A nanobody against the UvrC protein: a sequence of designed variants

The target is excinuclease ABC subunit C (UvrC) from Bacteria, a protein of nucleotide excision repair; the sequence used may be only one of its domains. The binder is a nanobody of 124 residues. The structures are predicted, and the verdicts on binding are computed from them, not measured.

Target sequence: MYYVYLIRSDAHAAQRYVGFTTDLKKRLAAHNAGKSLHTAKYRPWSLVSYHAFADKRRAQEFEHYLKSGSGKAFANKRFW

Starting design: QVQLQESGGGLEQAGDSLRLSCAASGLTSSRYNGGWFRQAPGKEREFVAYILRFGGSIYYTNSVKGRFTISRDNAKNTVYLQMNSLKPEDTAVYYCARRVYYRGGGGGIGPLYWGQGTQVTVSS

Residues are numbered sequentially along each chain, so the nanobody numbers follow no antibody scheme. In the starting model, the binder's CDR2 lies against a target helix, where Leu52 packs on Leu28 and Tyr59 on Ala29 and Asn32, while Phe54 reaches Leu47 on a neighbouring strand. Binder Tyr50 hydrogen-bonds to Asp10 in a target loop and also packs on Pro44. From CDR3, Arg99 forms a salt bridge with Asp10 despite having target Arg8 close by, Tyr101 hydrogen-bonds to the backbone of Leu47, Ile109 packs on Val48, and Leu112 packs on Asp10. Framework residues Phe37 and Phe47 cover Pro44, and Asn33 in CDR1 hydrogen-bonds to Ser46. Each variant below is compared with the working design, which is replaced only when a variant is predicted to bind better.

1. The first variant combines L52R and F54Y in CDR2 with Y101L in CDR3, and it is a far poorer predicted binder. The starting design stays in place. Leu52 and Phe54 had packed on target Leu28 and Leu47, and Tyr101 had bonded to the backbone of Leu47. The new side chains are not placed confidently enough to read their contacts. Arg52 probably suits the nonpolar Leu28 badly, but the three mutations cannot be separated.

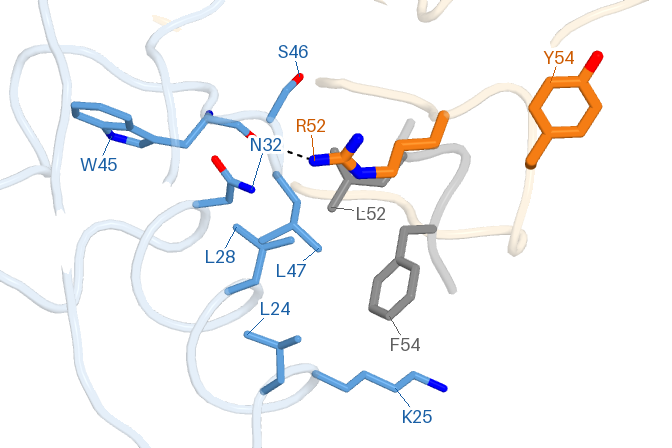
Close-up of L52R and F54Y, with the old side chains in gray, the new ones in orange and target residues, including Leu28 and Leu47, in blue. The close-ups each come from a single predicted structure, whose polar contacts are dashed; only those that persist from model to model count as bonds in the text.

2. Y59S, at the end of CDR2, gives a better predicted binder and becomes the working design. Tyr59 had packed on Ala29 and Asn32 of the target helix. Ser59 still touches Asn32 and now hydrogen-bonds to its backbone. Nearby, Phe54 gains packing on Leu24 and Leu28, although binder Tyr50 no longer packs on Asp10. A small polar side chain probably fits closer to the helix than the bulky ring.

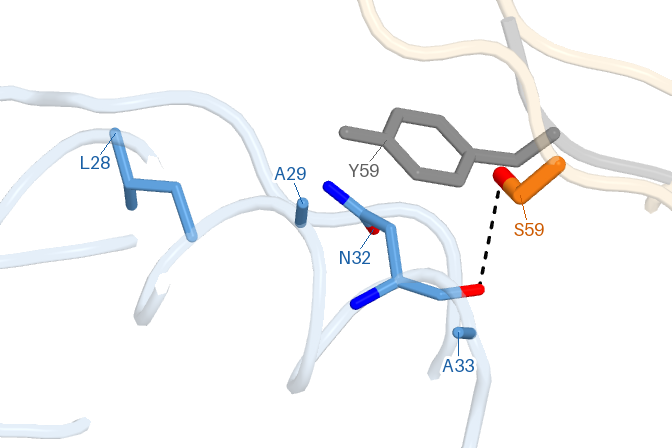
Close-up of Y59S beside target residues Leu28, Ala29, Asn32 and Ala33.

3. With F54W, G55Y and Y101Q together, the variant is a far poorer predicted binder than the working design, which is kept. Trp54 holds on to Leu24 and Leu47 and touches target Tyr50, but loses Lys25 and Leu28. Tyr55 packs on Lys25, which Gly55 had hardly met. Gln101 keeps the hydrogen bond to the backbone of Leu47 but not the packing on its side chain, perhaps because it lacks an aromatic ring. Which mutation does most of the harm is unknown.

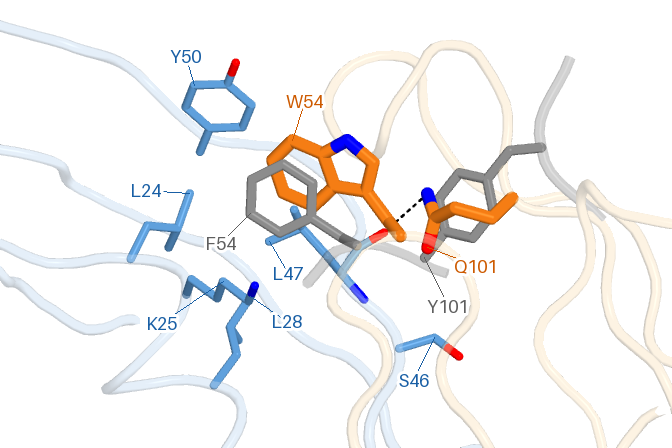
Close-up of F54W and Y101Q near target residues Leu24, Lys25, Leu28, Ser46, Leu47 and Tyr50.

4. Y101R alone is predicted to be very harmful, and the working design stands. Tyr101, in CDR3, had both packed on Leu47 and hydrogen-bonded to its backbone. Arg101 has no reliable placement, so its contacts cannot be read. A charged, flexible side chain is probably a poor substitute for an aromatic ring against leucine.

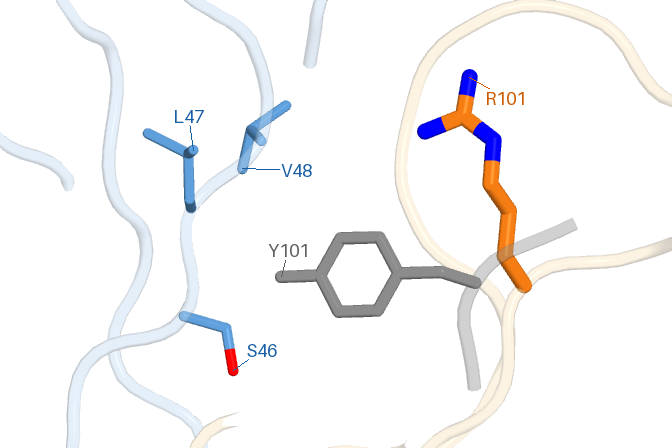
Close-up of Y101R with target residues Ser46, Leu47 and Val48.

5. Y50S, in CDR2, makes a far poorer predicted binder, so nothing is carried forward. In the working design, binder Tyr50 hydrogen-bonds to Asp10 and Ser46 and packs on Pro44. The model leaves the position of Ser50 uncertain. Serine keeps a hydroxyl but loses the ring, and is probably too small to do the work of tyrosine here.

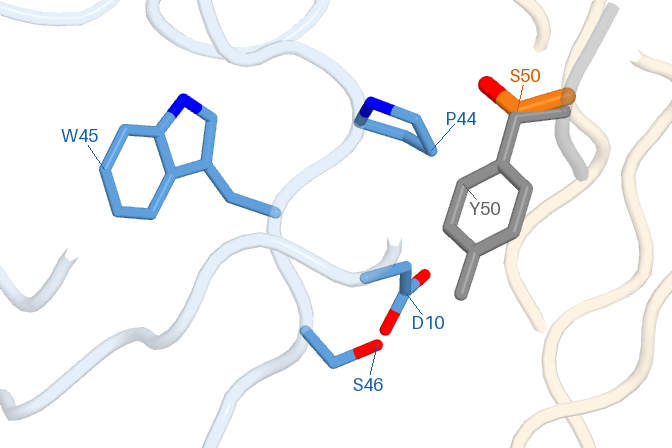
Close-up of Y50S with target residues Asp10, Pro44, Trp45 and Ser46.

6. The CDR3 mutation L112K is predicted to be very harmful, and the working design remains. Leu112 packs on Asp10. Lys112 does too, and adds a hydrogen bond to the backbone of that residue. Its positive charge should even suit an aspartate, so the contacts do not explain the large loss.

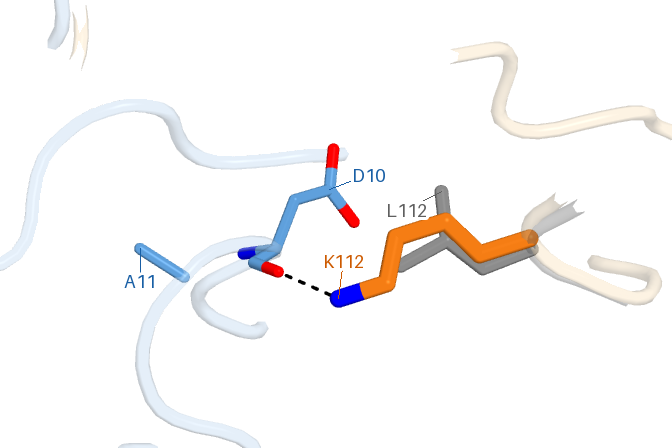
Close-up of L112K with target residues Asp10 and Ala11.

7. Y101F yields a poorer predicted binder, and the working design is unchanged. Phenylalanine differs from tyrosine only in lacking the hydroxyl, and the hydrogen bond to the backbone of Leu47 disappears. Most of the packing goes too: Phe101 only grazes Ser46 and Leu47. Elsewhere Leu52 gains contact with Asn32. The missing hydroxyl is the likely cause of the loss.

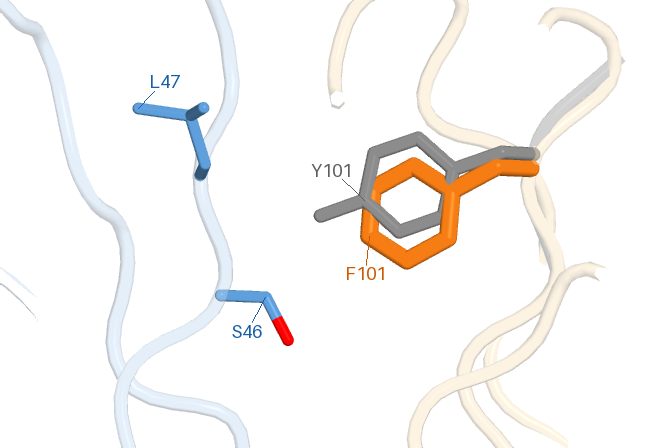
Close-up of Y101F with target residues Ser46 and Leu47.

8. R99L, also in CDR3, gives a far poorer predicted binder and is not kept. Arg99 forms a salt bridge with Asp10 and packs against it, though it also sits near the like charge of target Arg8. Leu99 cannot be placed with confidence. An uncharged leucine cannot form the salt bridge, which probably matters more than relief from Arg8.

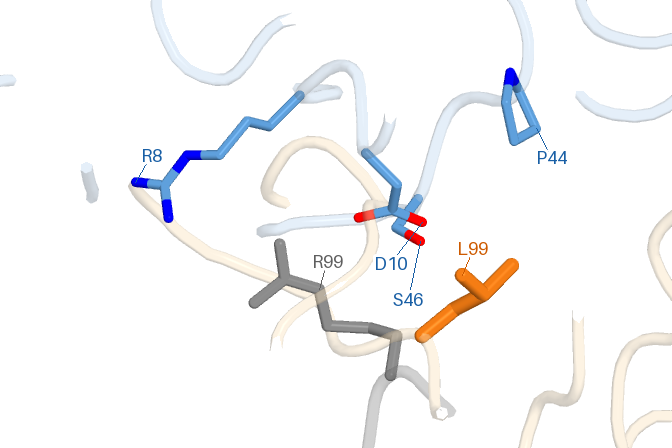
Close-up of R99L, the variant laid onto the earlier design's pose, with target residues Arg8, Asp10, Pro44 and Ser46.

9. Y50I is a poorer predicted binder than the working design, which stays. Ile50 still packs on Pro44, but the hydrogen bonds to Asp10 and Ser46 are gone, and framework Phe37 loses its contact with Ala11. Isoleucine has no polar group in its side chain, so it can replace only the greasy half of what tyrosine offers.

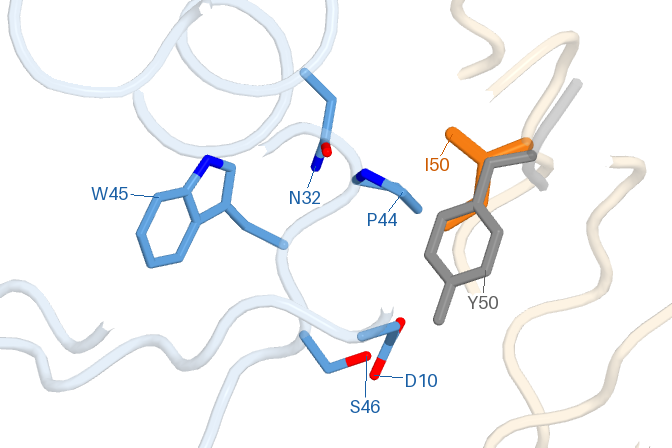
Close-up of Y50I with target residues Asp10, Asn32, Pro44, Trp45 and Ser46.

10. G106A, in CDR3, is predicted to be harmless, about level with the working design, which is retained. Gly106 lies at the edge of the interface, close to Val48 without real packing. Ala106 is much the same, with slight contact to Val48 and Ser49. One added methyl group probably changes little where the target is barely met.

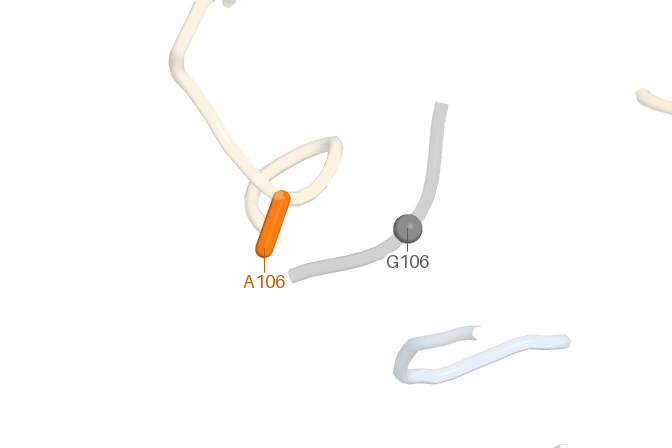
Close-up of G106A, the old binder laid onto the new pose, with no target residue near enough to be drawn.

11. Y50L, F54Y and G55D, all in CDR2, together make a far poorer predicted binder, and the working design is kept. They replace the Tyr50 contacts with Asp10, Ser46 and Pro44, the broad packing of Phe54 on Leu24, Lys25, Leu28 and Leu47, and a glycine near Lys25. None of the new side chains has a dependable position. Leu50 cannot make the lost hydrogen bonds, but the share of each mutation is unknown.

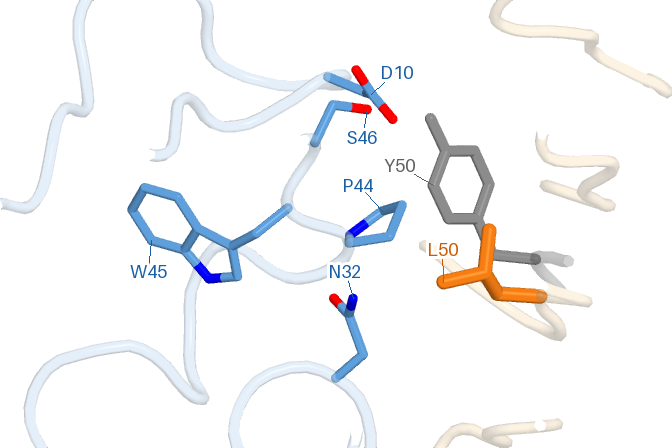
Close-up of Y50L with target residues Asp10, Asn32, Pro44, Trp45 and Ser46.

12. Y50T proves a poorer predicted binder, leaving the working design as it was. Thr50 packs on Pro44, but makes no hydrogen bond to Asp10 or Ser46, and Phe37 again loses Ala11. Threonine does carry a hydroxyl; its side chain is probably too short to use it as tyrosine does.

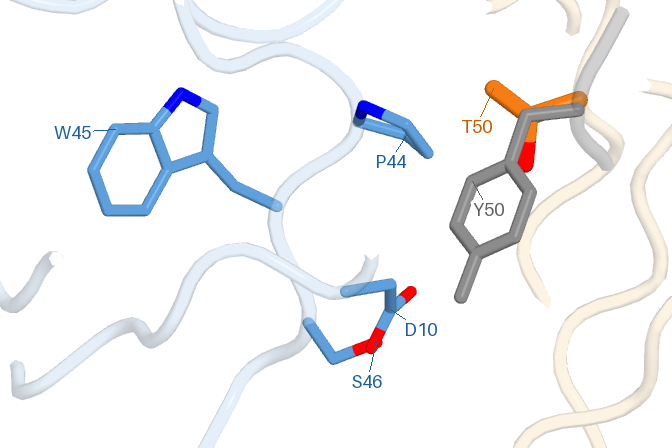
Close-up of Y50T with target residues Asp10, Pro44, Trp45 and Ser46.

13. Another CDR2 set, Y50Q, G55Q and S59F, is predicted to be very harmful, and the working design stands. Tyr50 and its bonds to Asp10 and Ser46 are replaced, as is Ser59, which had bonded to the backbone of Asn32. The new contacts cannot be read with confidence. Phe59 brings back a large ring without any hydrogen-bonding group, a likely handicap, though the three effects remain entangled.

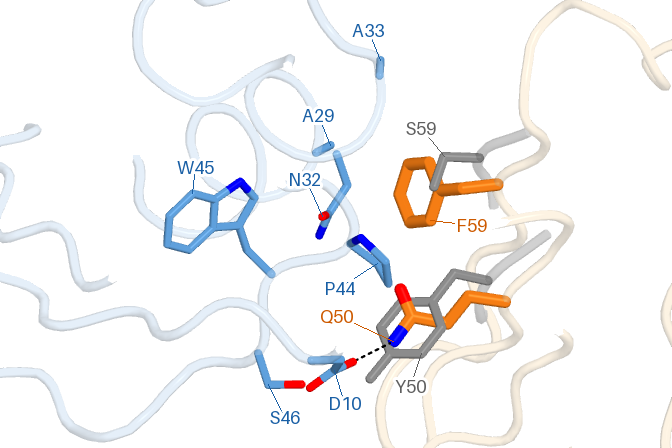
Close-up of Y50Q and S59F with target residues including Asp10, Asn32, Pro44 and Ser46.

14. F54Y, G55H and G106Q together produce a poorer predicted binder, so the working design does not change. Tyr54 keeps Leu47 but gives up Leu24, Lys25 and Leu28. His55 gains both packing and a hydrogen bond on Lys25, while Gln106 finds no lasting contact. The lost nonpolar packing may outweigh the gain at Lys25, but no single mutation can be blamed.

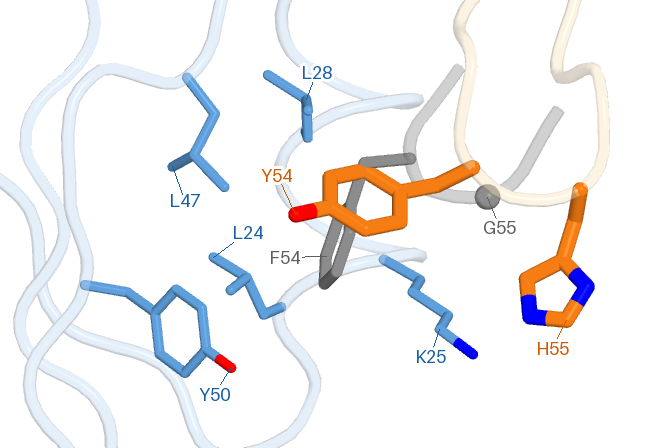
Close-up of F54Y and G55H with target residues Leu24, Lys25, Leu28, Leu47 and Tyr50.

15. G55T by itself gives a poorer predicted binder and is set aside. Gly55 hardly touches Lys25, whereas Thr55 packs on it. An added contact thus comes with a worse prediction, and the listed contacts do not say why.

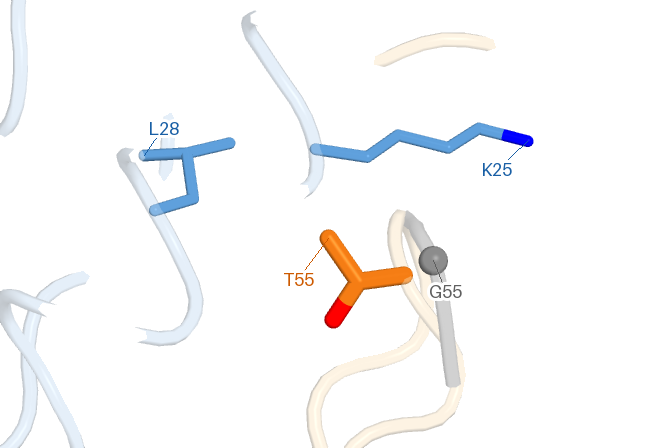
Close-up of G55T with target residues Lys25 and Leu28.

16. S57N and S59T in CDR2, joined with G106A in CDR3, make a better predicted binder, which becomes the working design. Asn57 loses the packing of Ser57 on Ala29. Thr59 keeps both the packing on Asn32 and the hydrogen bond to its backbone. Ala106 now packs on Leu47 and target Tyr50. Binder Tyr50 trades its bond to Ser46 for packing on Asp10, and Leu52 shifts from Leu28 to Asn32. The new nonpolar contact of Ala106 may help, but G106A alone made no difference earlier, and the gain cannot be assigned.

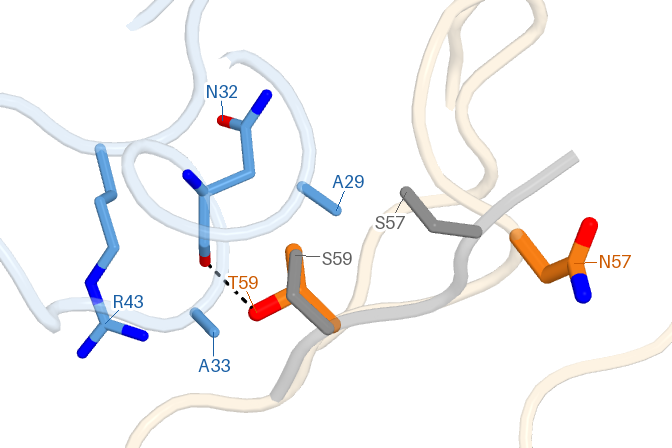
Close-up of S59T and S57N with target residues Ala29, Asn32, Ala33 and Arg43.

17. L112Y is a far poorer predicted binder than the new working design, which is kept. Leu112 packs on Asp10; Tyr112 has no trustworthy placement. The larger, rigid ring may not fit the space that leucine fills.

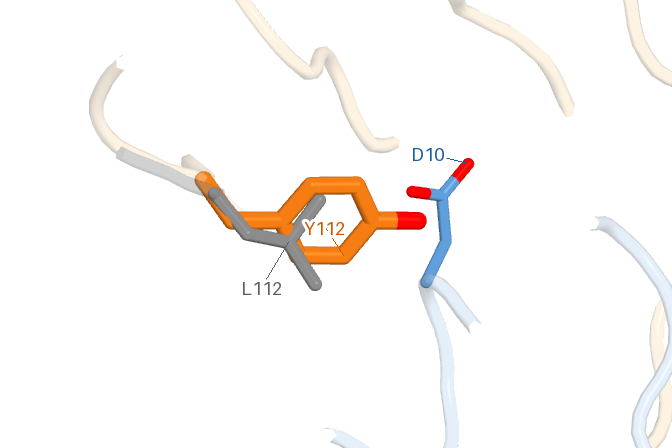
Close-up of L112Y with target residue Asp10.

18. R99N is predicted to be very harmful, and the working design holds. Arg99 gives up its salt bridge and packing with Asp10, and the position of Asn99 is unclear. Asparagine is polar but neutral, so it cannot restore the attraction between opposite charges.

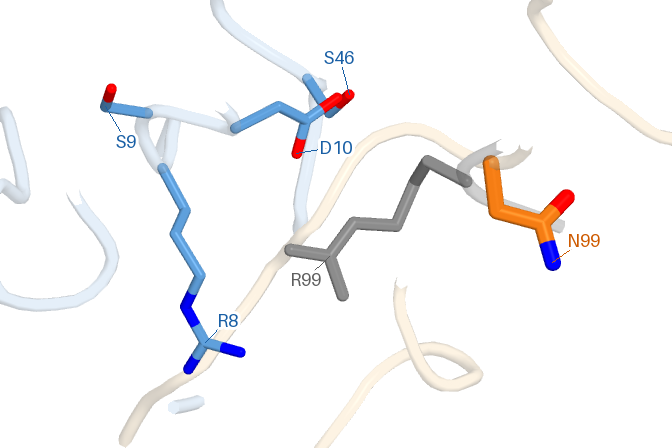
Close-up of R99N, the variant laid onto the earlier design's pose, with target residues Arg8, Ser9, Asp10 and Ser46.

The best design is therefore the one from the sixteenth variant. It differs from the start by S57N, Y59T and G106A and is a far better predicted binder, with a moderately confident interface.

Final design: QVQLQESGGGLEQAGDSLRLSCAASGLTSSRYNGGWFRQAPGKEREFVAYILRFGGNITYTNSVKGRFTISRDNAKNTVYLQMNSLKPEDTAVYYCARRVYYRGGAGGIGPLYWGQGTQVTVSS

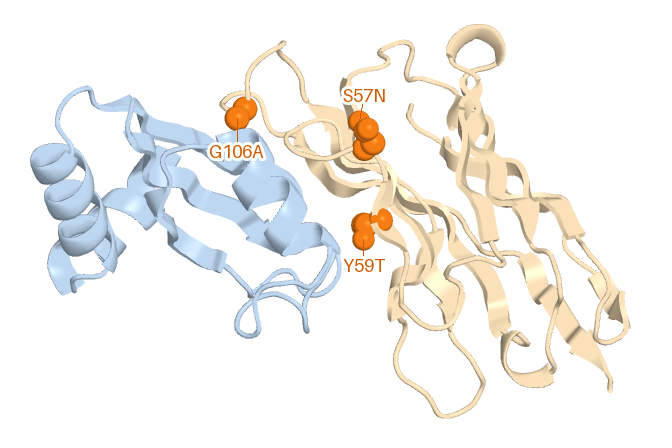
The whole final complex, with the target in pale blue, the binder in pale orange and the side chains that differ from the start as orange spheres.

What this target wants, as far as the predictions show, is a binder anchored at Asp10, Pro44 and Leu47. Position 99 favors arginine, whose positive charge answers Asp10; neither leucine nor asparagine replaces it. Position 50 favors tyrosine, which joins a ring over Pro44 to a hydroxyl that can reach Asp10; serine, threonine and isoleucine each fall short alone. Position 101 also favors tyrosine, since phenylalanine and arginine both lose. Position 112 favors leucine over lysine or tyrosine, for reasons the contacts leave partly open.

Against the helix, position 59 favors a small side chain with a hydroxyl that bonds to the backbone of Asn32. Serine improves on tyrosine there, and threonine appears in the best design, though its own share is untested. Position 55 is best left as glycine: threonine does harm alone, and larger or charged residues appear only in losing combinations. Phenylalanine at 54 and leucine at 52 look worth keeping for their nonpolar packing, but their replacements were never tried alone. Alanine at 106 is at least tolerated. The predictions advise against giving up the charge at 99 or the tyrosines at 50 and 101, and against counting an extra contact as a gain in itself.